The starting design was a 112-residue nanobody modelled against adenosylmethionine decarboxylase from Hyphomicrobiales, an enzyme of polyamine synthesis. All structures and binding effects described here were computed, and none was measured.

Target sequence: MNNARFLTDSRRIIKALRQASKDAHANLLAVHHHIFTPDGGVTAFALLAESHISIHTWPESSYAALDIFMCGACDPLACLPALTSALLPSRLVITRVMRGIASCEALALASD

Starting nanobody: EVQLVESGGGLVQAGGSLRLSCVASGISLINSLLAWYRQPPGNERDWVATIYRDMTAYADSVKGRFTVSRDNAKNTLYLQMNSLEPEDTATYYCWDGLVDIWGQGTLVTVSS

This is the structural model for those sequences.
Amino acid sequence: MNNARFLTDSRRIIKALRQASKDAHANLLAVHHHIFTPDGGVTAFALLAESHISIHTWPESSYAALDIFMCGACDPLACLPALTSALLPSRLVITRVMRGIASCEALALASD
Amino acid sequence: EVQLVESGGGLVQAGGSLRLSCVASGISLINSLLAWYRQPPGNERDWVATIYRDMTAYADSVKGRFTVSRDNAKNTLYLQMNSLEPEDTATYYCWDGLVDIWGQGTLVTVSS
């Protein structure tokens, strides 16, 4: 089921951020969110030790953008099963950026 | 040349089972982010299941009935579909998210 309705579900999104952090073996420090009017778009941020996950949703465009930045032994791709289950994207575009000196990786994700 | 080729689709009665295969060539499926999508006739493409390493996730509509798996030695992704229902009728596609490639699709028709 494609999923524009879940782009306003802040509880589902936050639960997915917590699960994604656990799946990547990251140390979750805090989760913050804000819900925007009038369309109910959500910005959420998971603060992790030396890492983060962010999501922005645009329900009016059926669009979400995510950033996953992780260092060390954490694997940002391990976040994707939980995030895919939460957002039910019809299409997902993944851009990977290696940060060679710090052994860090950033994923930029776009969902339809 | 990088390719994904699905097979195993066909006509099945409601309550039946099918196993879909997706064979990769030109890339290794080890450590890739892999998914099954389906497109019902006249509808948008829907996410079905994702596998990354030992992690799996499923759409609620298929949870408990479908199982995604990978055979690394055969470089093949599988979708085991049990307890099929008419609403499972769709063209099923495999997707590799790291290289953003799709198979050609295999048609599954579930009759009542």

Residues are numbered sequentially along each chain, without an antibody numbering scheme. The nanobody lay across a helical surface and a neighbouring strand. On the helical side, its Leu33 (CDR1) touched target Leu80, its Leu98 (CDR3) touched Leu77, and its Thr50, Met55 and Ala57 (CDR2) surrounded Pro81. Met55 also reached target Asp23 and Ala78. Binder Tyr52 rested on Leu77 and Ala78 and hydrogen-bonded to Asp75, which formed a salt bridge with binder Arg53.

From the framework, Trp47 covered target Thr84, Ser85 and Leu88. Along the strand, binder Tyr37 met Ser90, Trp95 met Leu92, and Asp100 paired with Arg91. Each mutant was built on and compared with the reference, meaning the best design so far, initially this one.

For Y52L/M55R, the prediction was a major setback. No reliable binding pose emerged. Leucine could not supply the hydrogen bond from binder Tyr52 to target Asp75, while arginine brought a charge beside the target's nonpolar Ala78 and Pro81. Either could have been responsible.

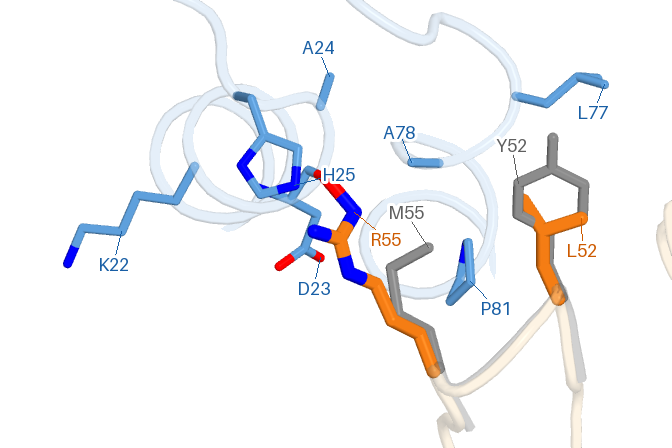
Y52L/M55R near target Asp23, Leu77, Ala78 and Pro81, with old side chains in gray, new ones in orange and target residues in blue. Throughout, dashed lines are the polar contacts of just the one model drawn; the text goes by what most predictions agree on, which may be fewer bonds.

Next to the reference, L33Q was predicted to bind far worse. Binder Leu33 had leaned on target Leu80, and with glutamine the complex could not be placed with confidence. This lone mutation suggested that a polar amide was a poor partner for that hydrophobic spot.

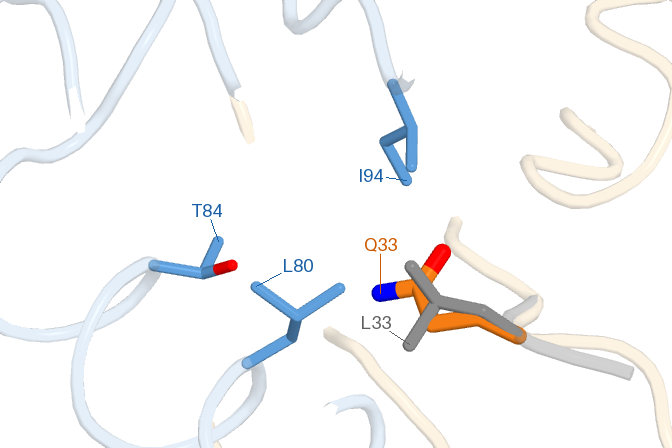
L33Q overlaid on the earlier pose, with target Leu80, Thr84 and Ile94.

Predicted engagement of the target waned sharply with T50W/M55Y/W95F/D100Q. The mutant put large rings at two binder positions facing target Pro81, shrank the ring on Leu92 and removed the charge that paired with Arg91. Crowding was plausible, but without a dependable pose the causes could not be separated.

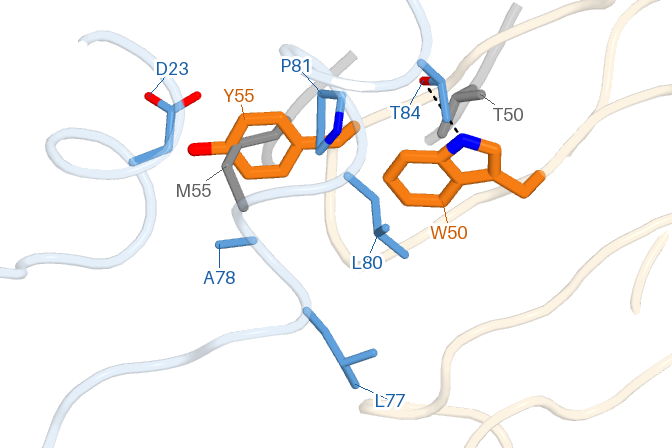
T50W and M55Y near target Asp23, Ala78, Pro81 and Thr84.

With A57I, recognition of the target was expected to improve. The larger CDR2 side chain still touched target Pro81, but the nanobody shifted. Binder Leu33 gained Pro81, Trp95 gained Thr84, and Arg45 replaced Tyr37 against Ser90, while Trp47 lost Thr84 and Met55 lost Ala78. The benefit may have come from this reseating as much as from isoleucine itself. The mutant became the reference.

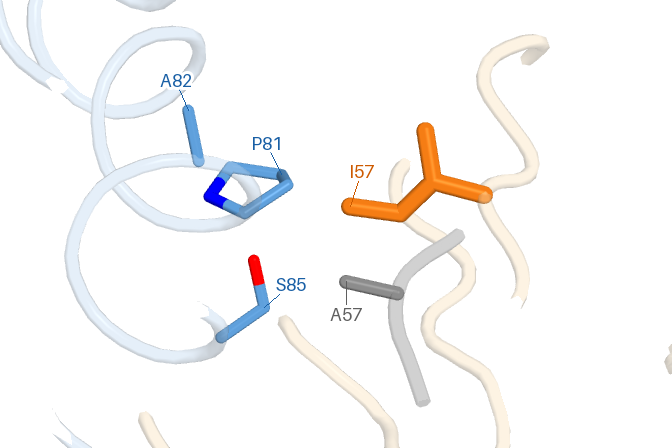
A57I beside target Pro81, Ala82 and Ser85.

The computed verdict on L33F/D100F was a severe loss. In the reference, binder Leu33 fitted against target Leu80 and Pro81, and Asp100 touched Arg91 and hydrogen-bonded to the Leu92 backbone. Phenylalanine added bulk at the first site and could not make that bond at the second. No credible pose remained.

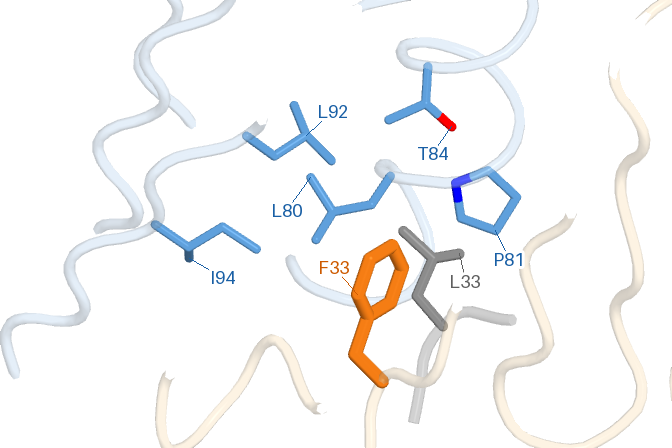
L33F among target Leu80, Pro81, Thr84, Leu92 and Ile94.

M55L was predicted to bind about as well as the reference. Leucine kept methionine's contacts with target Asp23 and Pro81, as might be expected from a nonpolar residue of similar size. Elsewhere, binder Trp95 picked up Pro89 and Arg45 left Ser90. The reference stayed unchanged.

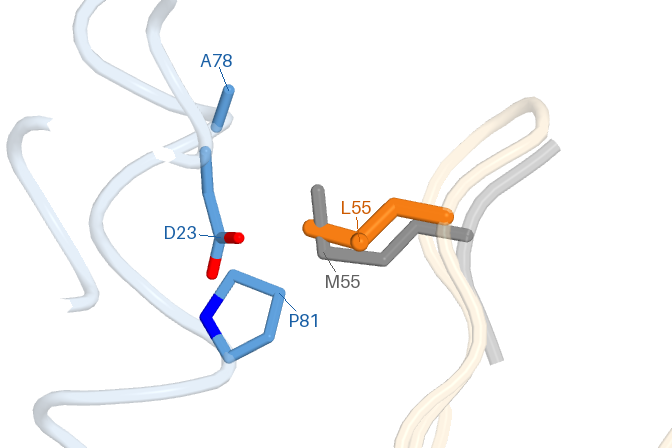
M55L with target Asp23, Ala78 and Pro81.

Modelled engagement fell steeply for L33F/T50I/Y52L/G97Q. The mutant enlarged two binder residues touching target Pro81, removed the hydroxyl that bonded to Asp75, and placed a polar side chain near Leu92 and Ile94. Its pose was too uncertain to interpret, though both L33F and Y52L had appeared in earlier losses.

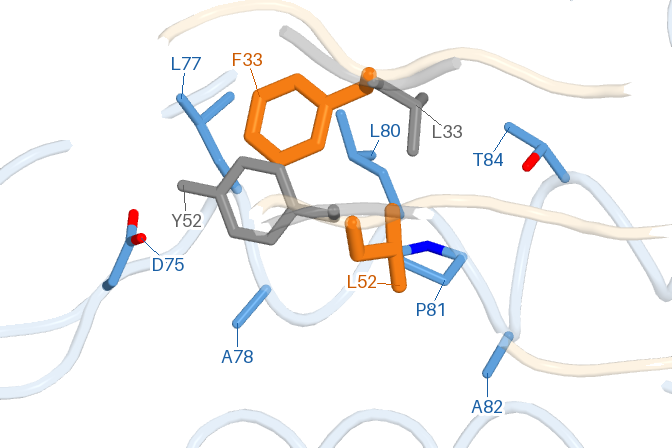
L33F and Y52L overlaid on the earlier pose, near target Asp75, Leu77, Leu80 and Pro81.

With M55R/I57W/W95M/L98F, recognition was predicted to deteriorate greatly. A charge and a bulky ring arrived beside target Pro81, the binder's tryptophan on Thr84 and Leu92 became methionine, and its leucine on Leu77 grew into phenylalanine. The model found no convincing arrangement, so no single mutation could be blamed.

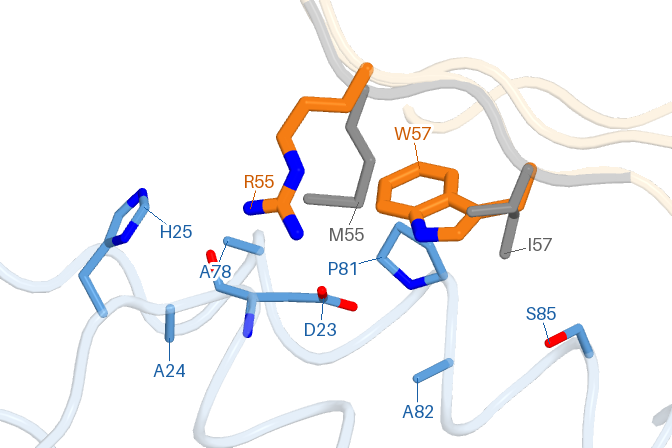
M55R and I57W overlaid on the earlier pose, near target Asp23, Ala78, Pro81 and Ser85.

L33Y amounted to a large predicted setback. Tyrosine kept target Leu80 and Pro81 and even reached Ile94, but the nanobody moved. Binder Thr50 lost Pro81, Trp95 lost Thr84 and Arg45 lost Ser90, although Tyr37, Glu44 and Met55 found new partners. The ring probably took more room than the site offered, extending its own reach at its neighbours' expense.

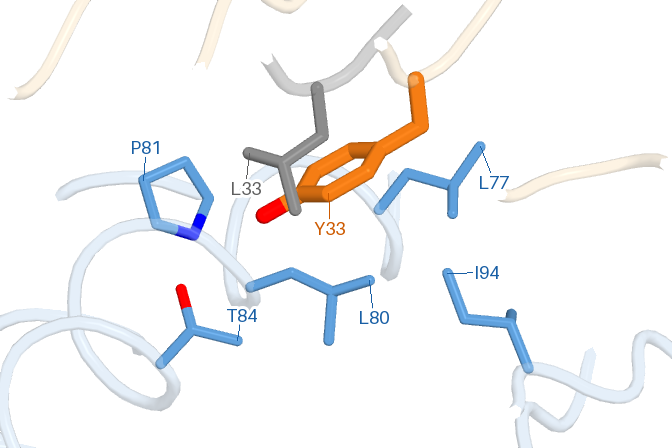
L33Y with target Leu77, Leu80, Pro81, Thr84 and Ile94.

Compared with the reference, L33I/L98I was expected to bind much more weakly. Binder Ile33 exchanged target Pro81 for Leu77 while keeping Leu80, and Ile98 stayed on Leu77. The pose shifted, separating binder Asp100 from Arg91, Trp95 from Thr84 and Arg45 from Ser90. Both mutations preserved size and hydrophobicity, so branching closer to the backbone apparently mattered at one site or both.

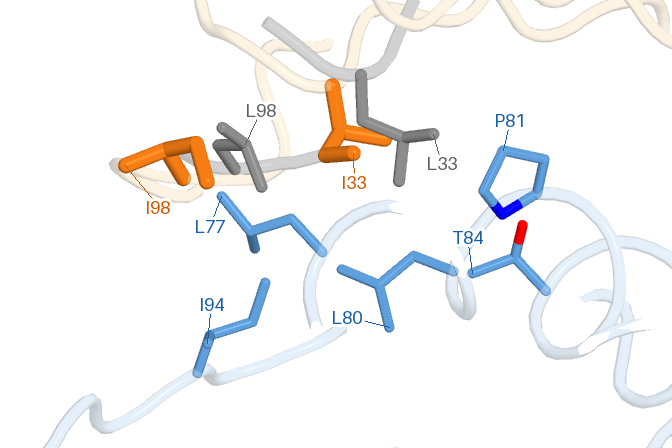
L33I and L98I near target Leu77, Leu80 and Pro81.

Engagement by L33I/T50V/R53W/D100E dropped heavily in the prediction. Besides altering two binder residues on target Pro81, the mutant gave up the salt bridge to Asp75 and lengthened the acid that bonded to the Leu92 backbone. Disrupted polar contacts were a possible cause, but there was no trustworthy pose to check.

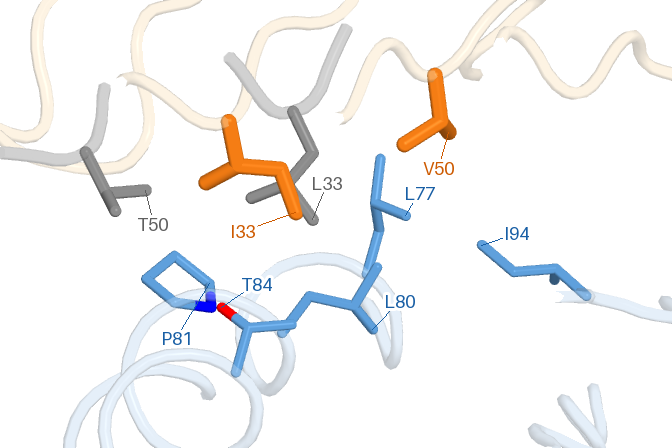
L33I and T50V near target Leu77, Leu80, Pro81 and Thr84.

With I57G/G97A/L98I/D100N, recognition was expected to suffer badly. Binder Gly57 only grazed target Pro81 and Ser85, Ala97 only grazed Ile94, and Ile98 remained on Leu77. Asn100 held none of the aspartate's contacts with Arg91 and Leu92. The shifted pose gained a hydrogen bond from binder Thr50 to Thr84, among other contacts, but this apparently could not offset the looser packing and lost hold on the strand.

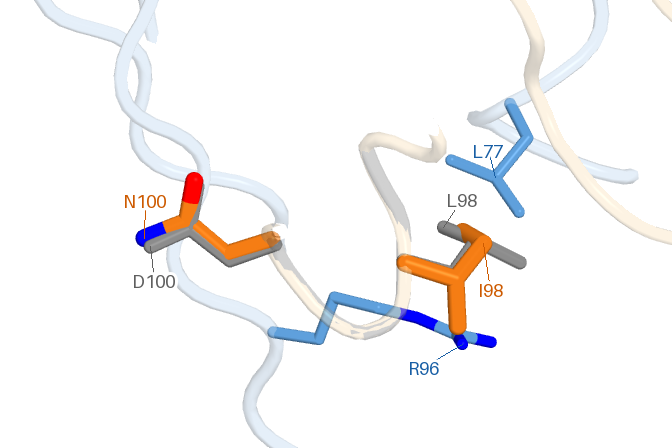
L98I and D100N with target Leu77 and Arg96, the old binder overlaid on the new pose.

The prediction for S32H/L33I/M55L/G97Y was an improvement. Binder Gly97 had merely brushed the strand, whereas Tyr97 lay against target Thr84 and Leu92. Ile33 spanned Leu77, Leu80 and Pro81, Leu55 kept Asp23 and Pro81, and His32, like the serine before it, made no lasting contact. Binder Trp95 left Thr84 and spread along Pro89, Ser90 and Arg91, while Asp100 lost its backbone hydrogen bond.

Filling the space between helix and strand with tyrosine was an attractive explanation, though this mutant did not isolate it. L33I, previously seen only in losses, was evidently acceptable in this company. All four mutations entered the reference.

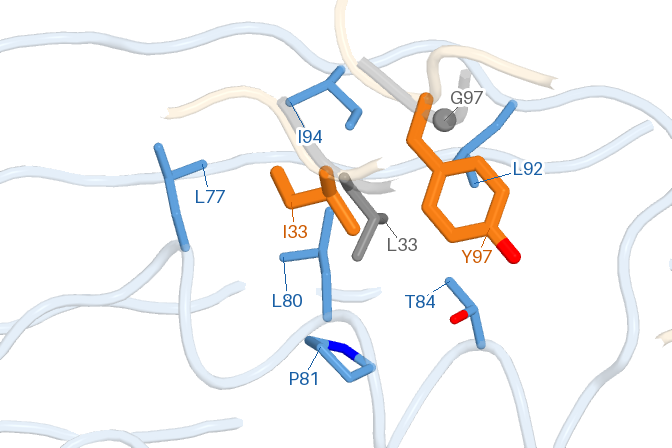
L33I and G97Y among target Leu77, Leu80, Pro81, Thr84, Leu92 and Ile94.

Against this reference, I30S/W95V was predicted to bind far worse. Valine gave up the binder tryptophan's whole footprint from target Pro89 to Leu92, though binder Tyr37 gained a hydrogen bond to the Pro89 backbone. Position 30 had no stable target contact before or after, so any effect there was presumably indirect, perhaps through the shape of CDR1. The contacts did not establish which mutation did the damage.

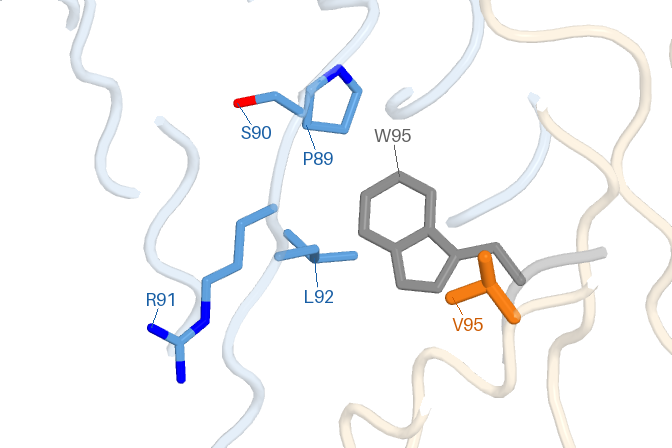
W95V opposite target Pro89, Ser90, Arg91 and Leu92.

Predicted engagement strengthened with I57A/W95V. Binder Val95 again made no lasting contact, and the restored Ala57 still touched target Pro81. Binder Tyr37 now both bonded to the Pro89 backbone and nestled against Pro89 and Ser90, while Ile33 let go of Leu77.

Trp95 was therefore dispensable in this setting, perhaps because Tyr37 and Tyr97 covered the strand. The contrast with the previous mutant could reflect keeping Ile30, shrinking residue 57, or both. Isoleucine at 57 had helped earlier, suggesting that the preferred size depended on the rest of the interface. Both mutations were carried forward.

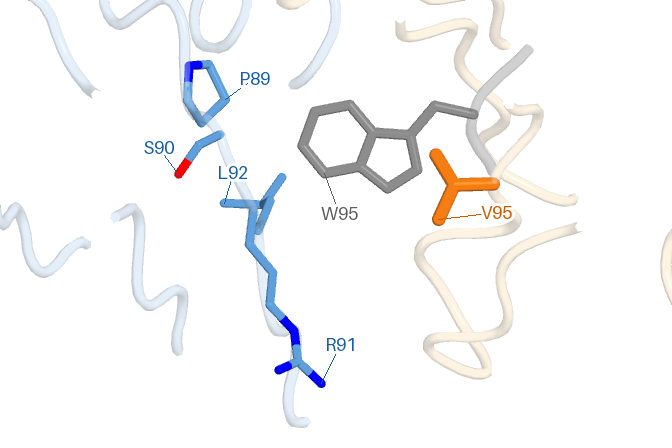
W95V facing the target stretch from Pro89 to Leu92.

With R53Y/L55I/Y97G/D100S, recognition was predicted to decline. The salt bridges to target Asp75 and Arg91 both disappeared, and the nanobody adopted a different pose. Binder Tyr53 found no steady partner, Ile55 moved to Leu77 and Arg96, Ser100 touched Ser85, and the Gly97 backbone bonded to Thr84 and Ser85. These contacts seemed an incomplete substitute for the charge pairs and tyrosine packing.

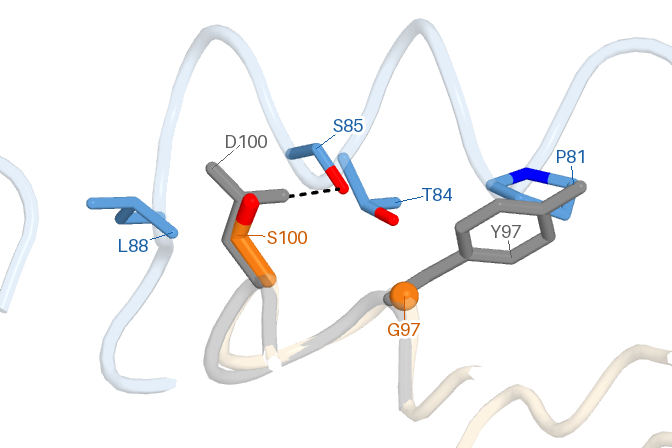
Y97G and D100S near target Pro81, Thr84, Ser85 and Leu88, the old binder overlaid on the new pose.

In the calculations, Y52K/L55I/Y58F/Y97F was a substantial step back, and no well-defined pose was found. Lysine might have paired with target Asp75, but lacked the ring that binder Tyr52 spread over Leu77, Ala78 and Pro81. The other mutations reshaped the contact with Asp23 and Ala78 and removed hydroxyls near Ser85 and Thr84. Every mutant lacking Tyr52 had fared badly, although each carried other changes.

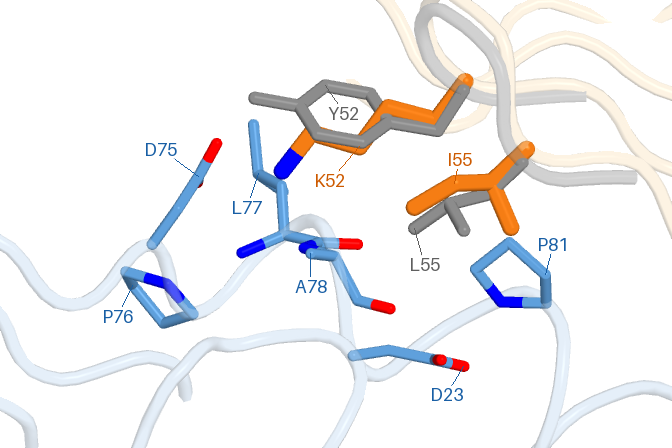
Y52K and L55I overlaid on the earlier pose, near target Asp23, Asp75, Leu77, Ala78 and Pro81.

Beside the reference, L55M/Y97G was expected to bind far less well. Binder Met55 kept target Asp23 and Ala78 and added Pro81, but Gly97 abandoned Thr84 and Leu92 and only skimmed Ile94. Binder Tyr37 also lost its hold on Pro89, and Ile33 left Pro81. Since methionine and leucine had earlier been interchangeable at 55, removing Tyr97 was the likelier cause, especially with Trp95 no longer there to cover Leu92.

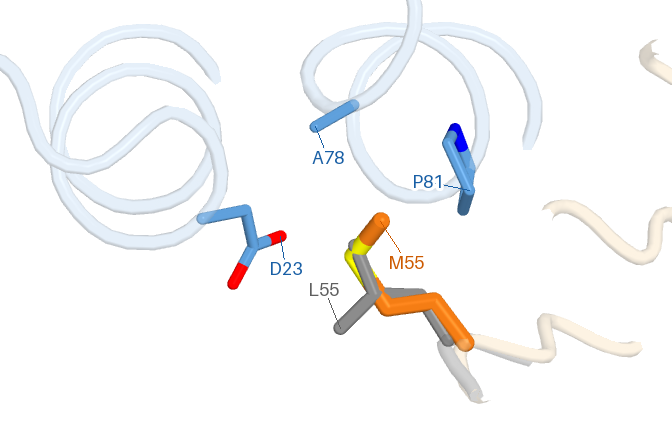
L55M alongside target Asp23, Ala78 and Pro81.

The best design overall was thus the reference reached with I57A/W95V, which differed from the start by S32H/L33I/M55L/W95V/G97Y. It had a confidently modelled interface and was predicted to bind far better than the starting nanobody.

Final nanobody: EVQLVESGGGLVQAGGSLRLSCVASGISLINHILAWYRQPPGNERDWVATIYRDLTAYADSVKGRFTVSRDNAKNTLYLQMNSLEPEDTATYYCVDYLVDIWGQGTLVTVSS

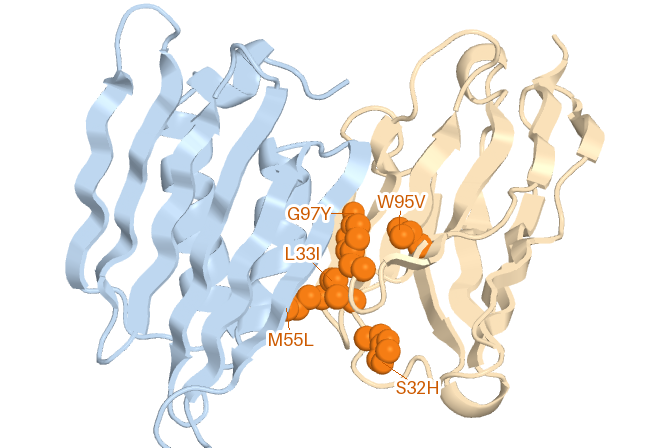
The final complex, with the target in pale blue, the binder in pale orange and side chains differing from the start as orange spheres.

On the target's helical face, the predictions favored closely fitted, mostly nonpolar side chains. That meant leucine or, in suitable company, isoleucine at binder position 33 against Leu80 and Pro81, leucine or methionine at 55 by Asp23, and alanine or isoleucine at 57, depending on context. Thr50 on Pro81 and Thr84, Leu98 on Leu77, and Trp47 over Thr84, Ser85 and Leu88 persisted throughout the references as residue choices.

Toward the strand, the predictions favored an aromatic residue on target Leu92, finally binder Tyr97, with a small Val95 nearby and Tyr37 bonded to the Pro89 backbone. They also favored keeping binder Tyr52 and Arg53 on Asp75, and Asp100 on Arg91, although these were changed only in combination. The choices to avoid were a polar or aromatic residue at 33, added bulk or charge around Pro81, broken charge pairs, and leaving both 95 and 97 small.